# Fitting a nanobody to an FeS cluster biogenesis protein

The starting design is a nanobody with no reliably predicted way of sitting on its target, an FeS cluster biogenesis domain-containing protein from Actinomycetota. All structures and binding effects described here are computed, not measured.

Target sequence: MITLTDTAAVKVKELLQAEGADDMALRVAVRPGGCSGFSYEMFFDSDIAADDEQANYGEDVRVVVDPASAQLLVGATLDYKDGLNQAGFNIINPNATRSCGCGQSFS

Starting nanobody: QLQLVESGGGLVQAGGSLRLSCTASGSSDLMGWFRQGPGKEREFVAVIDVDSGGAYYVDSVKGRFTISRDNAKNTLYLQMNSLKSEDTAVYYCAAMVYRRGRGTAYWGKGTRVTVSS

In silico complex, binder last:
Amino acid sequence: MITLTDTAAVKVKELLQAEGADDMALRVAVRPGGCSGFSYEMFFDSDIAADDEQANYGEDVRVVVDPASAQLLVGATLDYKDGLNQAGFNIINPNATRSCGCGQSFS
Amino acid sequence: QLQLVESGGGLVQAGGSLRLSCTASGSSDLMGWFRQGPGKEREFVAVIDVDSGGAYYVDSVKGRFTISRDNAKNTLYLQMNSLKSEDTAVYYCAAMVYRRGRGTAYWGKGTRVTVSS
């Protein structure tokens, strides 16, 4: 199961509130395509299946991952960098040589 | 629903080579290899995108292992070269099928690889 850093969880909460999506979860998925044959997707989702893996961060942030994506995300971390040079989400996956840091975005 | 059958495991000396095979009973979007060493958690080894052929490897095997697929036979391969004792594990074939934005993982029973020094 993927883990959110404190900064990532705070940012997700802010985005849920700003979008008025307080009852939705953050979905993280690994899909075919993108860098090195994989891409990561993140989006807000209300369709949560019984076999999804779930984690909660405080009262307001729920993260969901389908069973296939969960296997590729074991020990992975979702971070948010709020630095002067670059702000954004990044997935750090120790099962892979490098995160695909080519600008994962909400869509 | 999707069945996976591995073969090709065995005992091999360090520096040697071994080729694993996995035949799938149906279509999938990703296929790959995972392994579980003694006293360790199962770890990702390699995956291949079935449509594009794009491959992705864990760093510890990059340059030594090659994942490939025979589309006509629906068979996945892992060519393992320059084997090390730390490569000793049960190797699992996996297939991932995405339907309606969700991924389901299917697993083989595993094949044992032992690398002796």
């Amino acid at each position: 199961m993927i883990t959110l850093t404190d900064t990532a969880a705070v940012k997700v909460k802010e985005l849920l509130q700003a979008e008025g999506a307080d009852d939705m979860a953050l979905r993280v998925a690994v899909r075919p395509g993108g860098c090195s044959g994989f891409s990561y997707e993140m989006f807000f989702d209300s369709d949560i299946a019984a076999d999804d893996e779930q984690a909660n961060y405080g009262e307001d942030v729920r993260v969901v991952v389908d069973p296939a994506s969960a296997q590729l995300l074991v020990g992975a971390t979702l971070d948010y960098k709020d630095g002067l040079n670059q702000a954004g989400f990044n997935i750090i996956n120790p099962n892979a040589t490098r995160s695909c840091g080519c600008g994962q975005s909400f869509s | 629903q999707l069945q996976l059958v591995e073969s090709g495991g065995g005992l091999v000396q360090a520096g040697g080579s071994l080729r694993l095979s996995c035949t799938a009973s149906g279509s999938s979007d990703l296929m790959g290899w995972f392994r579980q060493g003694p006293g360790k958690e199962r770890e990702f080894v390699a995956v291949i995108d079935v449509d594009s052929g794009g491959a992705y490897y864990v760093d510890s095997v990059k340059g030594r292992f090659t994942i490939s697929r025979d589309n006509a036979k629906n068979t996945l391969y892992l060519q393992m070269n320059s084997l090390k004792s730390e490569d000793t594990a049960v190797y699992y074939c996996a297939a991932m099928v995405y339907r309606r934005g969700r991924g389901t993982a299917y697993w083989g029973k595993g094949t044992r690889v032992t690398v002796s020094s």

Residues are numbered sequentially along each chain, not by an antibody scheme. Every mutation is made in the nanobody and compared with the working design, the best one so far.

## Step 1. D49N

D49N, in CDR2, is predicted to bind better and becomes the working design. The nanobody now takes a definite position, with N49 resting against target G37 and hydrogen-bonding to its backbone. A neutral amide probably suits this loop because, unlike a carboxylate, it can donate a hydrogen bond and is less costly to remove from water.

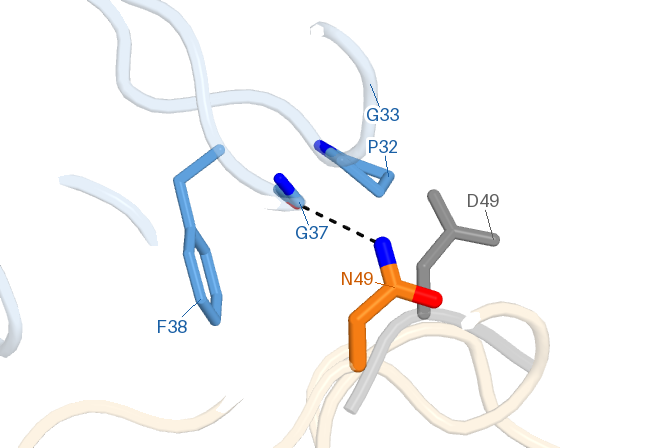
D49N beside target P32, G33, G37 and F38, with the old side chain gray, the new one orange and target residues blue. These views use one predicted model apiece and draw its polar contacts as dashes; a bond that most other predictions lack is treated as absent in the text.

## Step 2. G101A

G101A, in CDR3, leaves predicted binding about the same, so glycine stays. Either residue hydrogen-bonds to target R31 through its backbone, which needs no side chain. An added bond from the backbone of binder G103 to target D66 brings no evident benefit.

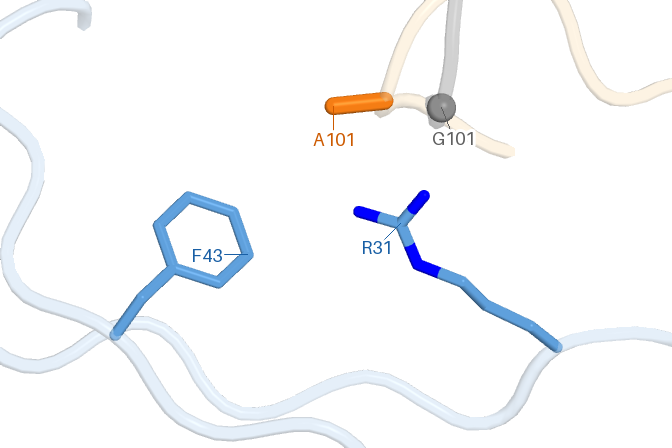
G101A with target R31 and F43.

## Step 3. Y56N

Y56N, on the strand following the CDR2 loop, makes little predicted difference and is not kept. Tyrosine hydrogen-bonds to target S36 and touches S36, F38 and A96. Asparagine still reaches F38 and A96 and bonds to the backbone of S36 and T97, apparently an even trade.

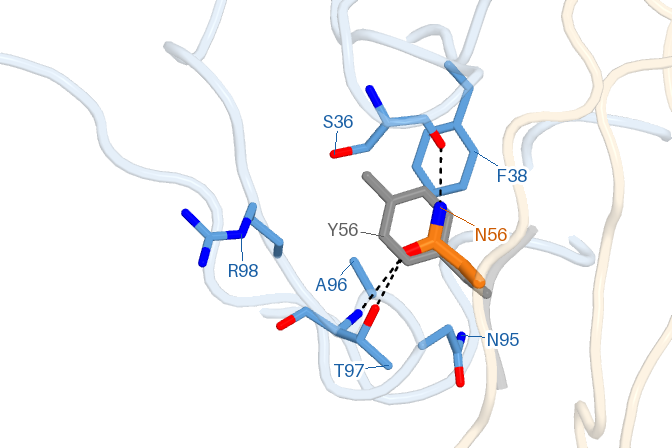
Y56N among target S36, F38, A96 and T97.

## Step 4. Y56H

With Y56H, the complex is predicted to be about as stable as before, and tyrosine remains. Histidine lies against target F38 and A96 but gives up S36, suggesting that the hydrogen bond there adds little.

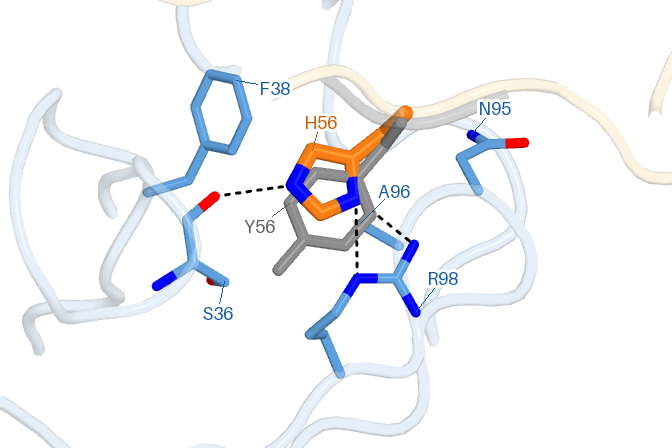
Y56H near target S36, F38 and A96.

## Step 5. Y56T

Y56T is also predicted to be neutral and is set aside. Threonine bonds to the backbone of target S36 and keeps F38 and A96, although binder L30 loses touch with F38. At this stage, contact with F38 and A96 evidently does not require a ring at position 56.

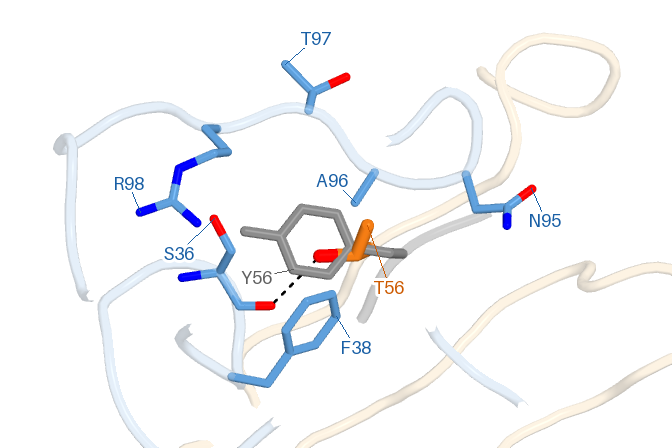
Y56T with target S36, F38, A96 and T97.

## Step 6. N49W

N49W is predicted to destabilize the complex, so asparagine stays. Tryptophan trades the hydrogen bond to target G37 for packing against R31 and P32, and the nanobody shifts. Binder L30 moves from target P32 and F38 to L72, which binder V47 no longer reaches. The indole seems too large for the existing arrangement.

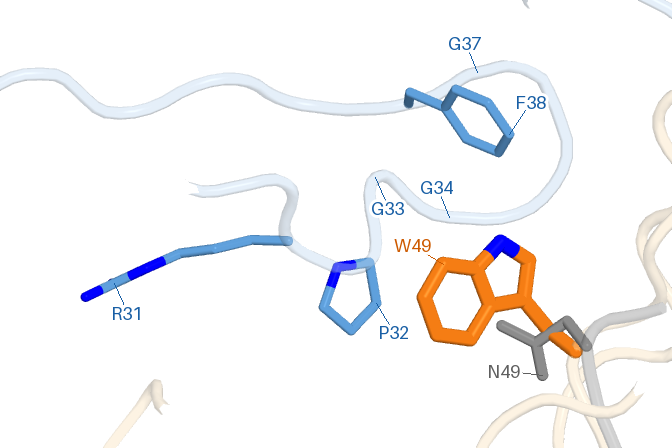
N49W beside target R31, P32, G37 and F38.

## Step 7. Y98I

Y98I, in CDR3, is predicted to bind far worse and is dropped. Tyrosine lies along target V30, R31 and P32 and hydrogen-bonds to the V30 backbone. With isoleucine, the nanobody cannot be placed reliably. A shorter, branched side chain probably cannot cover this stretch as a flat ring does.

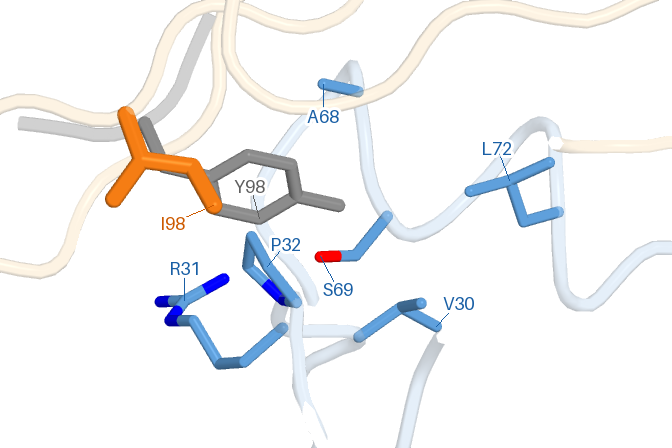
Y98I with target V30, R31 and P32.

## Step 8. V47W

V47W, on the strand leading into CDR2, is predicted to destabilize the complex severely and is discarded. Valine nestles against target F38 and L72, whereas the tryptophan variant has no dependable binding mode. The likely cause is too little room beside these hydrophobic residues.

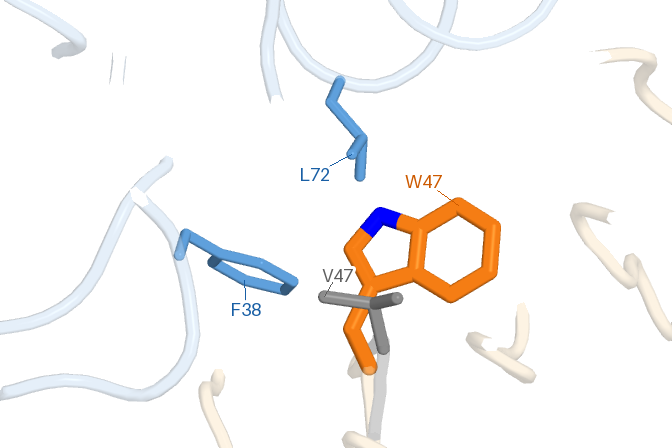
V47W next to target F38 and L72.

## Step 9. R102F

The CDR3 mutation R102F is predicted to bind much worse, and arginine is retained. R102 forms salt bridges with target D51 and D52 and leans on D66, despite the like charge of target R27 nearby. Phenylalanine cannot pair with this acidic patch, which may explain why no convincing complex emerges.

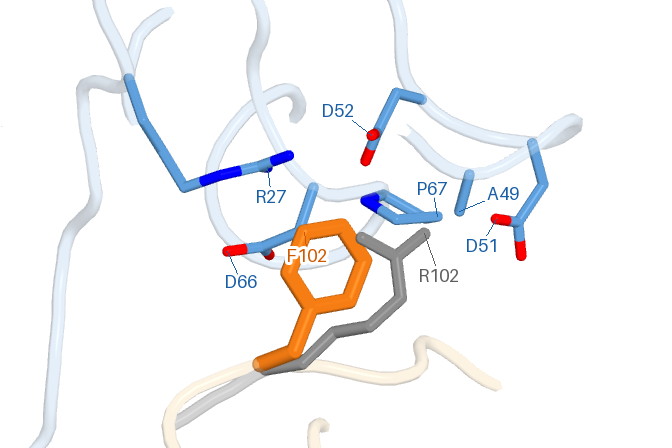
R102F, laid onto the working design's pose, with target R27, D51, D52 and D66.

## Step 10. V47Y

V47Y is predicted to bind worse, so valine stays. Tyrosine keeps target F38, exchanges L72 for P32 and hydrogen-bonds to the G37 backbone. Binder N49 loses its own bond to G37, and binder L30 and Y56 both lose F38. Despite some gains elsewhere, the larger side chain appears to disrupt its neighbors.

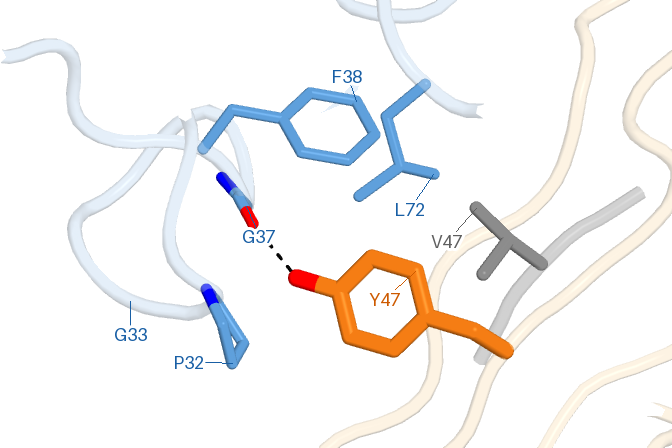
V47Y among target P32, G37, F38 and L72.

## Step 11. A105P

A105P, near the end of CDR3, is predicted to stabilize the complex and is carried forward with D49N. Alanine touches target A68, while proline reaches P67 too. Binder Y56 gains target N95 and S107, and the backbone of binder G103 bonds to target D66, although binder R102 leaves D66. Proline may help both by packing against the helix and by stiffening the loop.

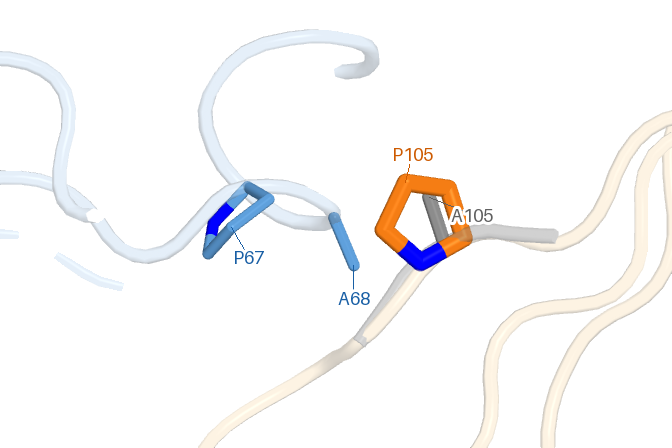
A105P beside target P67 and A68.

## Step 12. Y98F

Predicted binding holds steady with Y98F, which is not adopted. Phenylalanine keeps target P32 but loses V30 and R31, including the hydrogen bond, while binder R102 regains target D66. Together with Y98I, this suggests that the ring matters more than its hydroxyl.

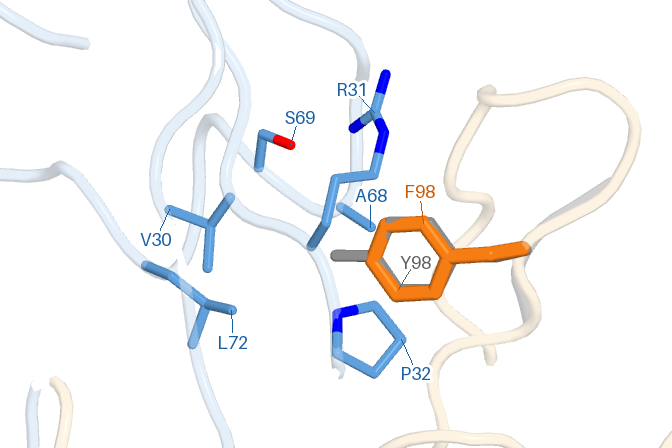
Y98F with target V30, R31 and P32.

## Step 13. G103L

G103L, in CDR3, is predicted to bind better and joins the working design. Leucine keeps the backbone bond to target D66, loses one to A68 and adds side-chain packing against V30. Binder V47 loses target L72, and binder M96 loses A68 and L72. In return, binder Y56 reaches L72 and bonds to target N93, and the backbone of binder D59 bonds to target N95. Covering the nonpolar V30 plausibly helps, though these wider changes may contribute.

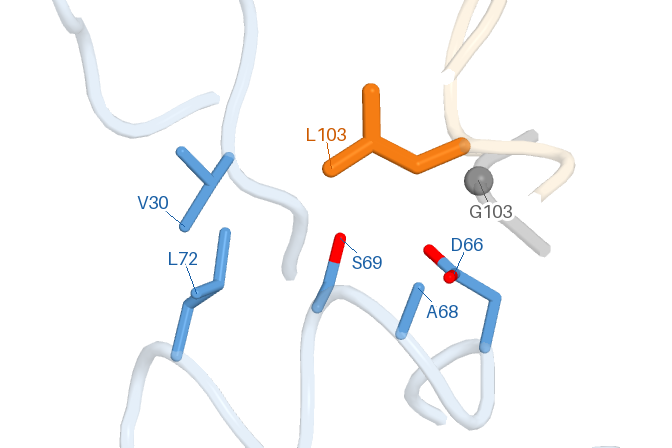
G103L among target V30, D66, A68 and L72.

## Step 14. N49P

N49P is predicted to bind about equally well, and asparagine remains. Proline lacks the hydrogen bond to target G37 but fits against G37 and F38. Binder V47 recovers target L72, while binder D29 loses target P32. Compact packing can apparently stand in for the bond.

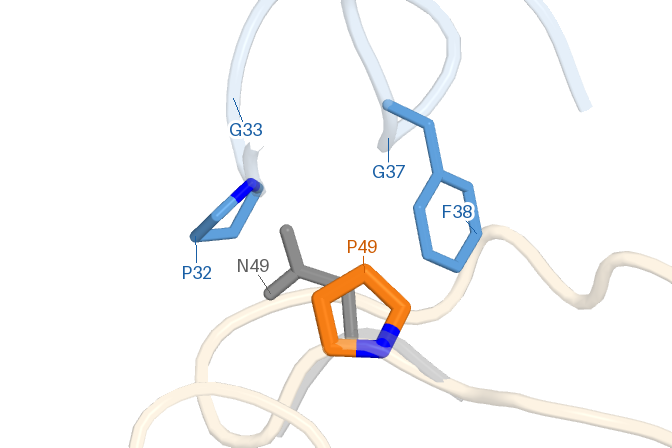
N49P near target P32, G37 and F38.

## Step 15. D29W

D29W, in CDR1, is predicted to destabilize the complex and is rejected. Aspartate touches only target P32, whereas tryptophan spreads across R31, P32 and F38, and further contacts form elsewhere. However, binder L30 loses P32, and binder Y56 loses its packing and hydrogen bond with target L72. These losses may outweigh the gains, but the contacts do not clearly explain the result.

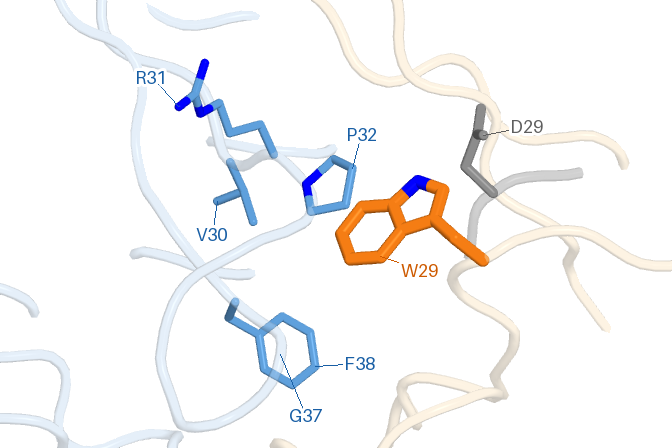
D29W with target R31, P32 and F38.

## Step 16. N49D

N49D, which restores the starting residue, is predicted to bind far worse and is not kept. Aspartate bonds to the backbone of target G33 instead of G37. Binder Y56 loses its hydrogen bonds to target L72 and N93 and its contact with F106. Since proline is tolerated without the G37 bond, the negative charge is the likelier problem.

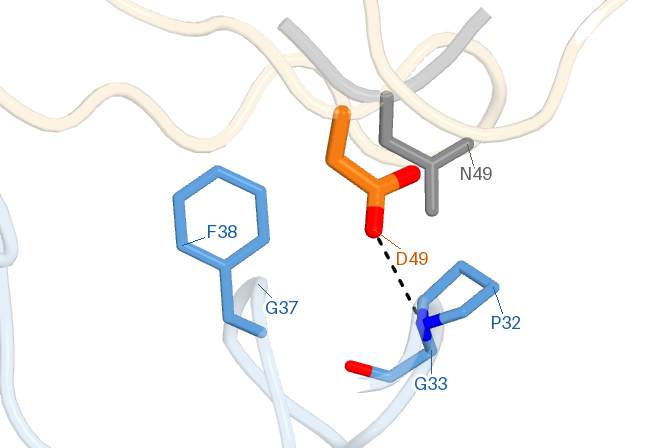
N49D beside target P32, G33, G37 and F38.

## Step 17. L103D

L103D is predicted to destabilize the complex greatly, so leucine stays. The nanobody no longer has a well-defined position on the target. Where leucine covers target V30, aspartate would put a charge against a nonpolar side chain and near the acidic D66, both probably unfavorable.

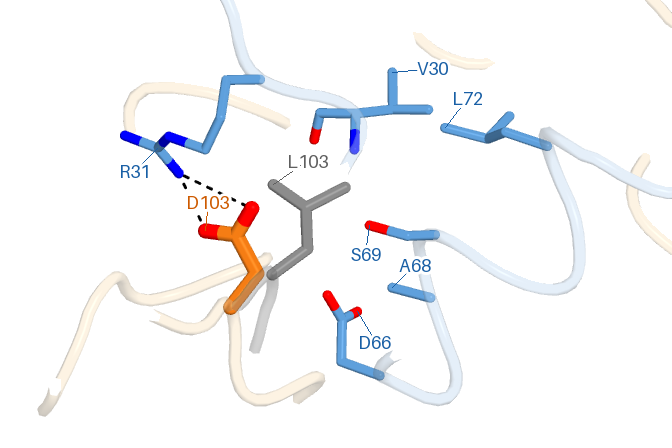
L103D with target V30, R31, D66 and A68.

## Step 18. L103S

With L103S, the nanobody is predicted to bind worse, and the working design is unchanged. Serine preserves the backbone bond to target D66 but loses V30. This supports a role for leucine's hydrophobic packing, and the milder penalty than with aspartate fits serine's lack of charge.

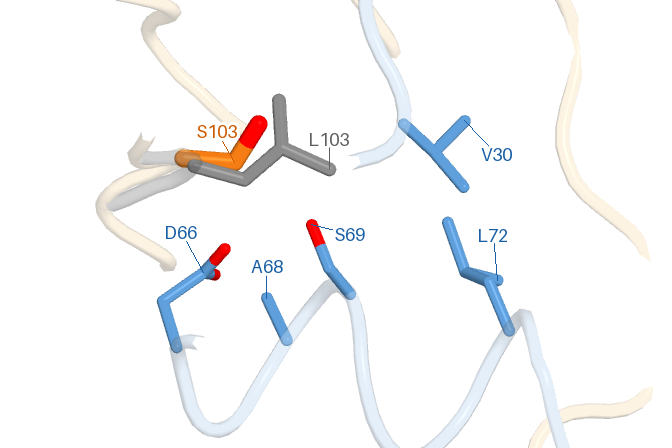
L103S near target V30, D66, A68 and L72.

## What the target wants from a binder

The best design overall is D49N+G103L+A105P. It is predicted to bind far better than the start, with a confidently modelled interface.

Final nanobody: QLQLVESGGGLVQAGGSLRLSCTASGSSDLMGWFRQGPGKEREFVAVINVDSGGAYYVDSVKGRFTISRDNAKNTLYLQMNSLKSEDTAVYYCAAMVYRRGRLTPYWGKGTRVTVSS

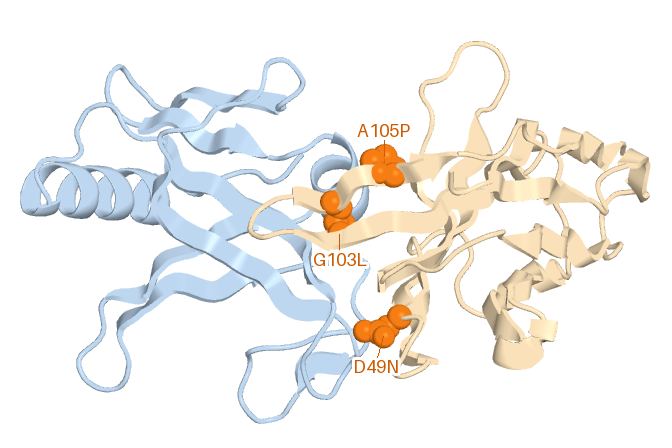
The final complex, with the target pale blue, the nanobody pale orange and the side chains of D49N+G103L+A105P as orange spheres.

In CDR3, the predictions favor an aromatic ring at 98 against target P32, arginine at 102 facing D51 and D52, a hydrophobic leucine at 103 over V30, and proline at 105 beside A68. Around target G37 and F38, they favor a small nonpolar residue such as valine at binder position 47 and a compact, uncharged one, asparagine or proline, at 49.

Binder L30, F34 and F44 also line the modelled interface, but their preferences are untested. Position 101 accepts alanine. Position 56 accepts smaller polar residues, although that tolerance is seen before Y56 gains its wider contacts.

The predictions argue against large aromatics at 47 and tryptophan at 29 or 49, even where these add contacts. They also disfavor negative charge at 49 or 103, a small polar residue at 103, and giving up either the ring at 98 or the salt bridges at 102.